# Side-chain swaps in a nanobody against haloacid dehalogenase

An arginine on a helix of the target, haloacid dehalogenase, meets both CDR1 and CDR2 of the starting nanobody, offering a charge to pair with and a long side chain to lie against.

Target sequence: MSSPLCLLFDSDGTLVDSEILLAQVMAEVLPSFGLPFTAEQYMEEFRGVRFLTIVLTLEERHDALDDERRQHLEQQMRRRMEERMREELQAIAGMAEALDVLGVHPKAVVSNGPERKIRCAMESTGLGRHFGDNLFSAYSLGVWKPDPALYLIAAESMGHAPEHCVVIDDAAVGVAAGLEAGMQVIHLNHFPDTEMTPEGAIAIHHASELPAAIARLAQGSPVTA

Starting nanobody: EVQLVESGGGLVQPGGSLRLSCTTSTSISLLDFVGWYRQAPGKQRELVASIDYDGETEYADSMKGRFTISRDNARNTVFLEMNNLTTEDTAVYYCNANRDIYSKSADFYWGQGTQVTVSS

The two are predicted to dock like this:
Amino acid sequence: MSSPLCLLFDSDGTLVDSEILLAQVMAEVLPSFGLPFTAEQYMEEFRGVRFLTIVLTLEERHDALDDERRQHLEQQMRRRMEERMREELQAIAGMAEALDVLGVHPKAVVSNGPERKIRCAMESTGLGRHFGDNLFSAYSLGVWKPDPALYLIAAESMGHAPEHCVVIDDAAVGVAAGLEAGMQVIHLNHFPDTEMTPEGAIAIHHASELPAAIARLAQGSPVTA
Amino acid sequence: EVQLVESGGGLVQPGGSLRLSCTTSTSISLLDFVGWYRQAPGKQRELVASIDYDGETEYADSMKGRFTISRDNARNTVFLEMNNLTTEDTAVYYCNANRDIYSKSADFYWGQGTQVTVSS
């Protein structure tokens, strides 16, 4: 009988599809300030780029905003993003189903985002039922990915040695943090044509692959019980 | 880019009070998060208190009732009022800010820190 593994999940892009929602909010808000923009343009040209950098790029292509208008744009983005996250945030496709069959494994959320954002994401998607109070925010701990300490502190708090932990993360900084922490890492690689999975990490491309990947790792782990 | 400057640290006796200030180079109404952290020698850095753009505050459990975070938009300053200080509060206190917590590439900015020393 295999021992359960401790599963350490990133939030944005791993459990919840916040990047698609951000793209949609930008497509709603930016055009109302005279900056034409679409969600497809975000995904094709600006994925992972800082919001303010995107705005400045669009101002160069179109009409510049004065400082007061840019400030109003930022405030509208914050307001609309928060509203739409509460109302419309979705789990990553297949993730809710994957979590339903992983109940034997202790699980935590480990995120570079602030605790309020993590809680909102878990409430809005209903995924919080799988994690309870095991939410670890870089903001609360003062340590951010790619620093491995974030995952190490989470593992210690969960009561598991790093070699019995599995990191599930879609972002390079989280994969790097997990590998440096001495943990097993599953890279949920949404963009295999343009993003590489680092050596030492296991790539999956859809959340439905996660239960089988975890089962293989659990069978291969040293049995401590 | 956001610049953060902490001030107000110093030496204080146990039971005393201090007020820390974090002054920002941008309007604090544009910062999604401002947090006070502390780090004692040989310890991990820890959150003390935070305030977000709509004024909602959070405190570490051990700070509740003793510390108060607040902001003054006109002065672009976030304050940490610290009361009933003990020697365990001795640390460097850092201000941290994030301008966009909803972007995947959120910006984190740190001040240089201000020393608080609680000793008789």

Numbering runs sequentially along each chain and follows no antibody scheme. The arginine is target R78. Elsewhere, target R116 pairs with acidic CDR2 residues, while target Y139 and W144 meet the nanobody's loops and framework. Every structure and outcome here is computed, and none comes from measurement.

## 1. R99Y

The CDR3 swap R99Y leaves predicted affinity about the same. Arginine forms a salt bridge with target E74, whereas tyrosine hydrogen-bonds to that glutamate and rests against both it and target L52. The added packing may offset the lost charge pair. The starting design is retained.

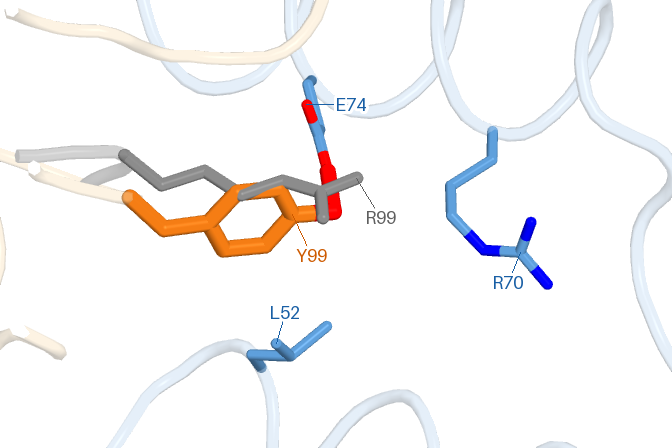
R99Y near target L52, R70 and E74, with the old side chain gray, the new one orange and target residues blue. Dashes in these pictures mark polar contacts in a single prediction; the text goes by what most predictions agree on, which may be fewer bonds.

## 2. S29A/F108A

Predicted affinity hardly moves with S29A/F108A. In CDR1, position 29 loses its backbone hydrogen bond to target R78. In CDR3, alanine still reaches target W144, as phenylalanine does. Binder Y102 gains contacts with target L22 and R78, so gains and losses may cancel. Neither swap is kept.

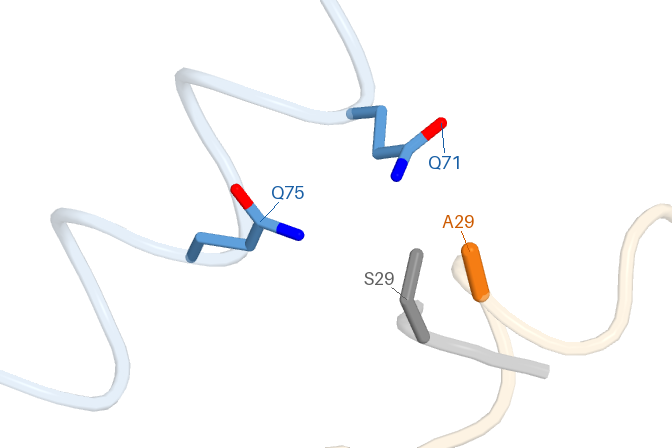
S29A beside target Q71 and Q75.

## 3. D52N/S103A

D52N/S103A gives essentially unchanged predicted affinity. Neutral asparagine in CDR2 gives up the salt bridge to target R116, perhaps tolerably because binder D54 and E56 also pair with that arginine. Position 103 in CDR3 only grazes the target as either serine or alanine. The variant is set aside.

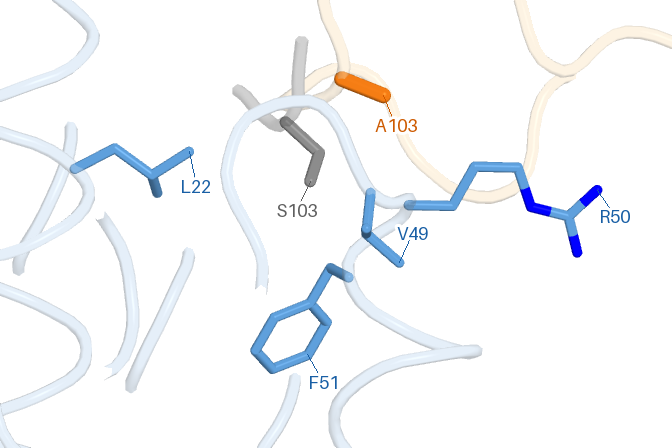
S103A with target L22, V49, R50 and F51.

## 4. L30T/Y109L

With L30T/Y109L, predicted affinity stays level. Threonine in CDR1 preserves leucine's contact with target Q71 and adds a backbone hydrogen bond to target R78, without evident benefit. Neither side chain at CDR3 position 109 engages the target consistently. The starting design remains the best design so far.

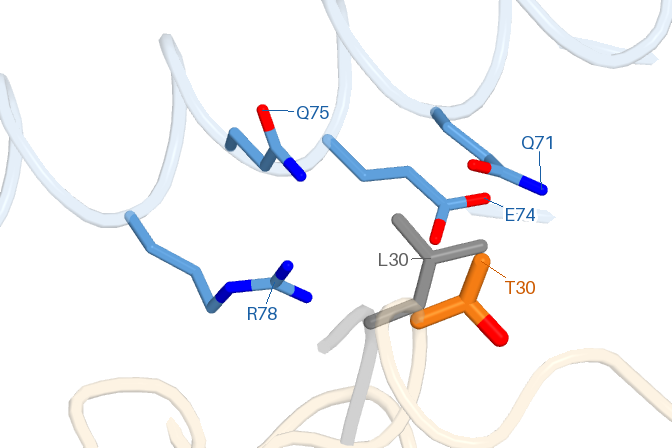
L30T near target Q71, E74, Q75 and R78.

## 5. L30S

Predicted affinity is higher with L30S. Leucine lies against target Q71, while the small, polar serine merely brushes target E74 and R78. The local contacts do not explain the gain. Binder Y102 now leans on target R78, so a smaller residue may let the loops settle differently, although that contact also appears in variant 2 without benefit. L30S is carried forward.

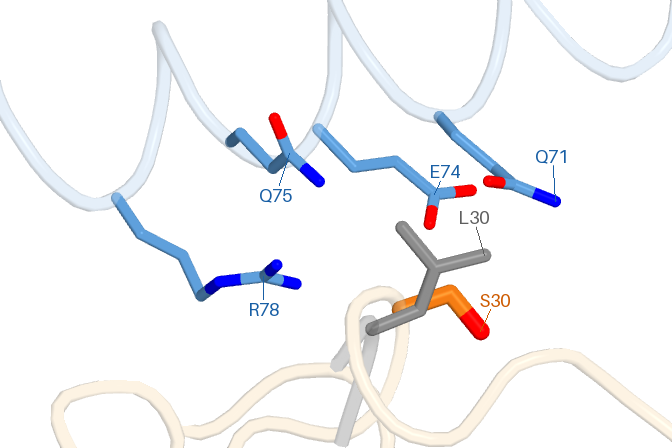
L30S near target Q71, E74, Q75 and R78.

## 6. F33Y

Adding F33Y makes little difference to predicted affinity. Either ring at this CDR1 position sits against target Y139, and the new hydroxyl finds no hydrogen-bond partner on the target. Binder F108 also comes into contact with that tyrosine, to no apparent advantage. F33 stays.

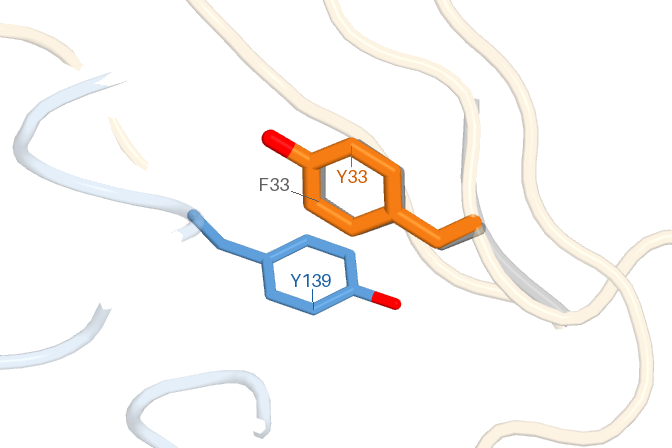
F33Y beside target Y139.

## 7. E56Y/Y102F

The E56Y/Y102F variant has higher predicted affinity than the best design so far. In CDR2, tyrosine gives up glutamate's salt bridge to target R116 but still lies against it. In CDR3, Y102 touches target R78, M81 and M85, whereas F102 nestles among target L22, F51, M77, R78 and M81. Removing the hydroxyl plausibly suits this largely hydrophobic pocket.

The rest of CDR3 shifts too. Binder D100 and K104 gain hydrogen bonds to target L52 and N112, respectively, while binder S103 and S105 lose theirs to the target backbone. Neither swap can be credited alone, and both are kept.

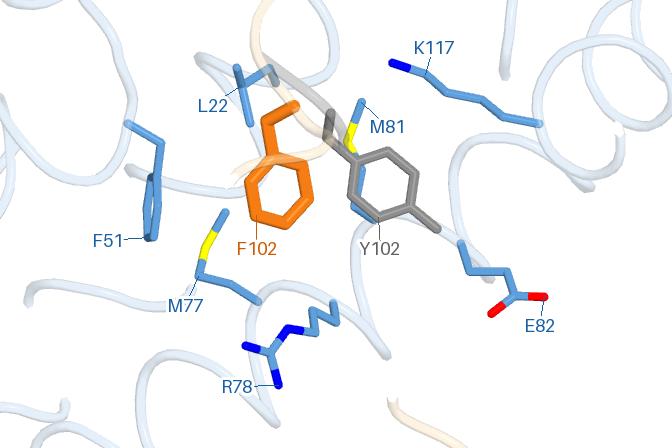
Y102F among target L22, F51, M77, R78 and M81.

## 8. D32Y

Predicted affinity is much the same after D32Y in CDR1. Tyrosine loses aspartate's salt bridge to target R78 but stays against that residue and reaches target P114. Binder K104 meanwhile loses contact with target D12 and N112. Broader packing may balance these losses, and D32 is retained.

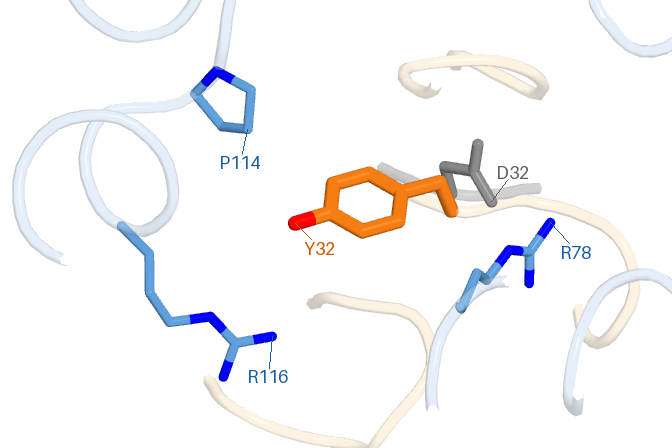
D32Y with target R78, P114 and R116.

## 9. Y53Q/R99L

Y53Q/R99L lowers predicted affinity. In CDR2, Y53 lies along target R78 and hydrogen-bonds to target E82; glutamine keeps the R78 contact but bonds to the arginine instead. Position 99 touches target L52 as either arginine or leucine. Binder Y56 also loses contact with target R116, and binder A106 with target R50. The missing ring or the missing charge could be responsible, and both swaps are dropped.

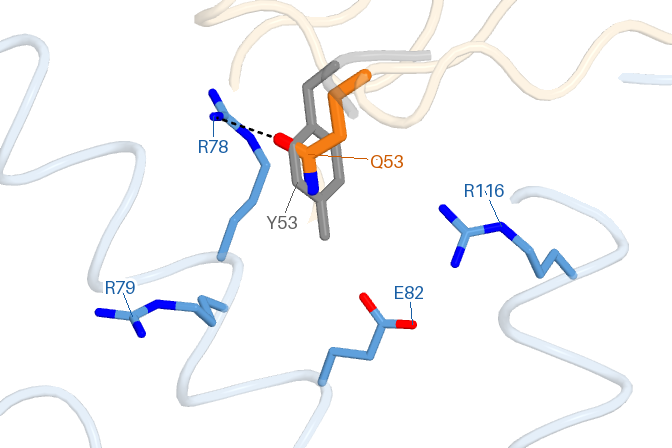
Y53Q near target R78, R79, E82 and R116.

## 10. D32W/D54L

For D32W/D54L, predicted affinity is lower. Tryptophan rests on target R78 and P114 without aspartate's salt bridge. Leucine in CDR2 removes a like-charge pairing with target E82, but also the salt bridge to target R116, and binder Y53 loses its hydrogen bond to E82. Since D32Y is tolerated, D54L is the likelier cause, though tryptophan's bulk cannot be excluded. The variant is discarded.

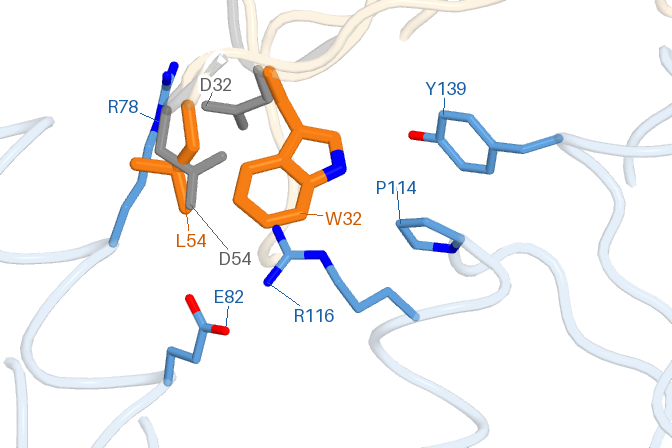
D32W/D54L with target R78, E82, P114 and R116.

## 11. A106P/F108L

The CDR3 pair A106P/F108L yields higher predicted affinity. Both positions stay against target W144, although proline loses alanine's backbone hydrogen bond to target R50. That arginine gains a salt bridge from binder D100 and a hydrogen bond from binder S103, while binder I101 reaches target R78. Proline may stiffen a favorable loop shape, or leucine may fit more easily, but their effects are not separated. Both join the best design so far.

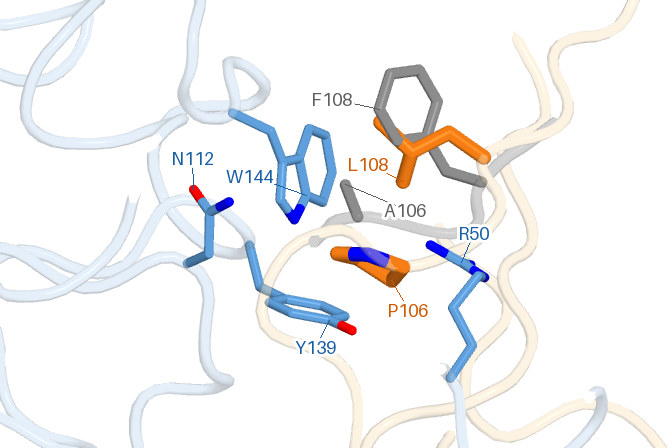
A106P/F108L near target R50, N112, Y139 and W144.

## 12. Y56Q

Y56Q brings no clear change in predicted affinity. Glutamine replaces ring packing against target R116 with a hydrogen bond, and binder S103 loses its bond to target R50. R116 seems to accept either kind of partner here. Y56 stays.

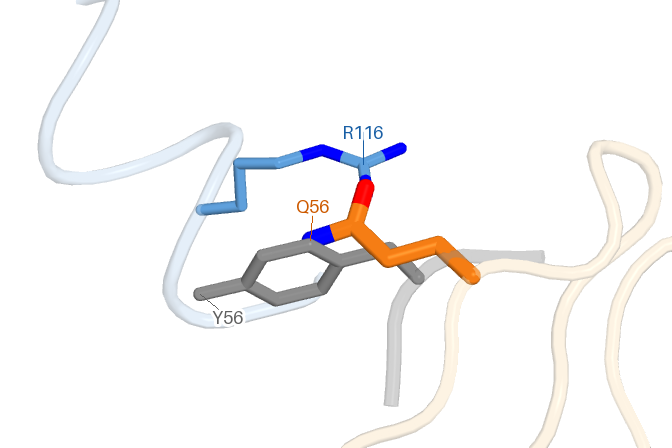
Y56Q beside target R116.

## 13. F102V

Predicted affinity holds roughly steady with F102V. The smaller valine keeps only target L22 among the pocket contacts, and binder S103 loses its bond to target R50. CDR1 readjusts, with binder S29 bonding to target Q75 and binder S30 and D32 making new contacts with target R78, which may compensate. F102 is retained.

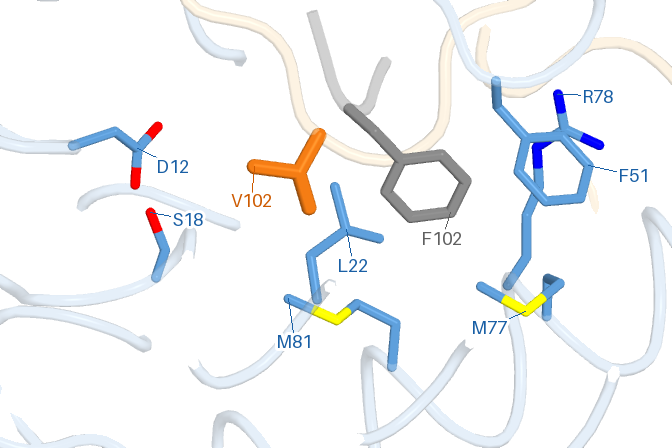
F102V amid target L22, F51, M77, R78 and M81.

## 14. F102V/P106L

F102V/P106L is comparable in predicted affinity to the best design so far. Valine touches only target L22 and M81. Leucine keeps proline's contact with target W144, reaches target N112 and restores the backbone hydrogen bond to target R50. Binder D100 and S103 lose their links to R50, while binder D32 pairs with target K117. These exchanges appear to even out, and neither swap is kept.

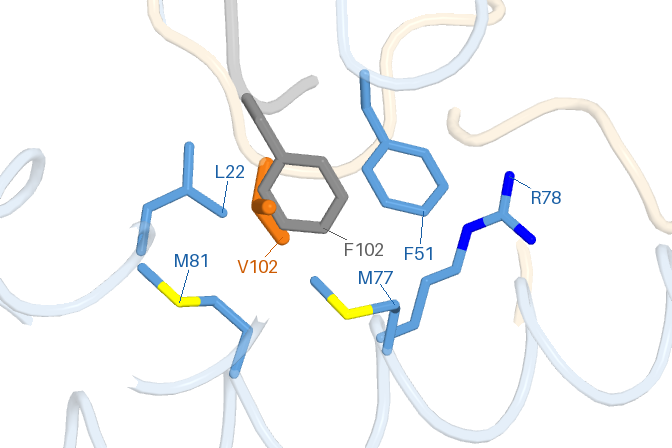
F102V in the double variant, with target L22, F51, M77, R78 and M81.

## The final design and what the target favors

The overall best is variant 11, carrying L30S/E56Y/Y102F/A106P/F108L. Its predicted affinity is far higher than that of the starting nanobody, and its interface is modelled with confidence.

Final nanobody: EVQLVESGGGLVQPGGSLRLSCTTSTSISSLDFVGWYRQAPGKQRELVASIDYDGYTEYADSMKGRFTISRDNARNTVFLEMNNLTTEDTAVYYCNANRDIFSKSPDLYWGQGTQVTVSS

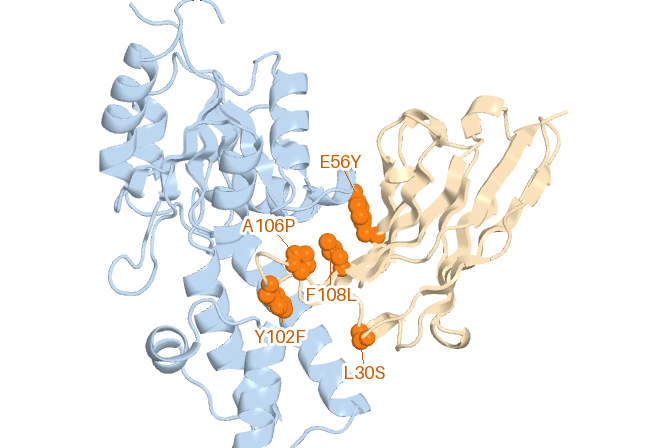
The final complex, with the target pale blue, the binder pale orange and side chains that differ from the start as orange spheres.

The predictions favor a binder that meets the target's arginines with acids: D32 for target R78, D52 and D54 for target R116, and D100 and D107 for target R50. Conversely, binder R99 pairs with target E74, and binder K104 with target D10 and D170. Rings at binder 33 and 53 cover target Y139 and R78, while binder P106, L108 and W110 give target W144 a nonpolar surface.

On the binder, serine is favored over leucine or threonine at 30. Position 102 suits a hydrophobic side chain, either phenylalanine or valine, and 56 accepts tyrosine or glutamine. Individual salt bridges can be traded at little predicted cost. The changes to avoid, by these predictions, are replacing D32 and D54 together with bulky hydrophobic residues, and removing the Y53 ring along with the R99 charge.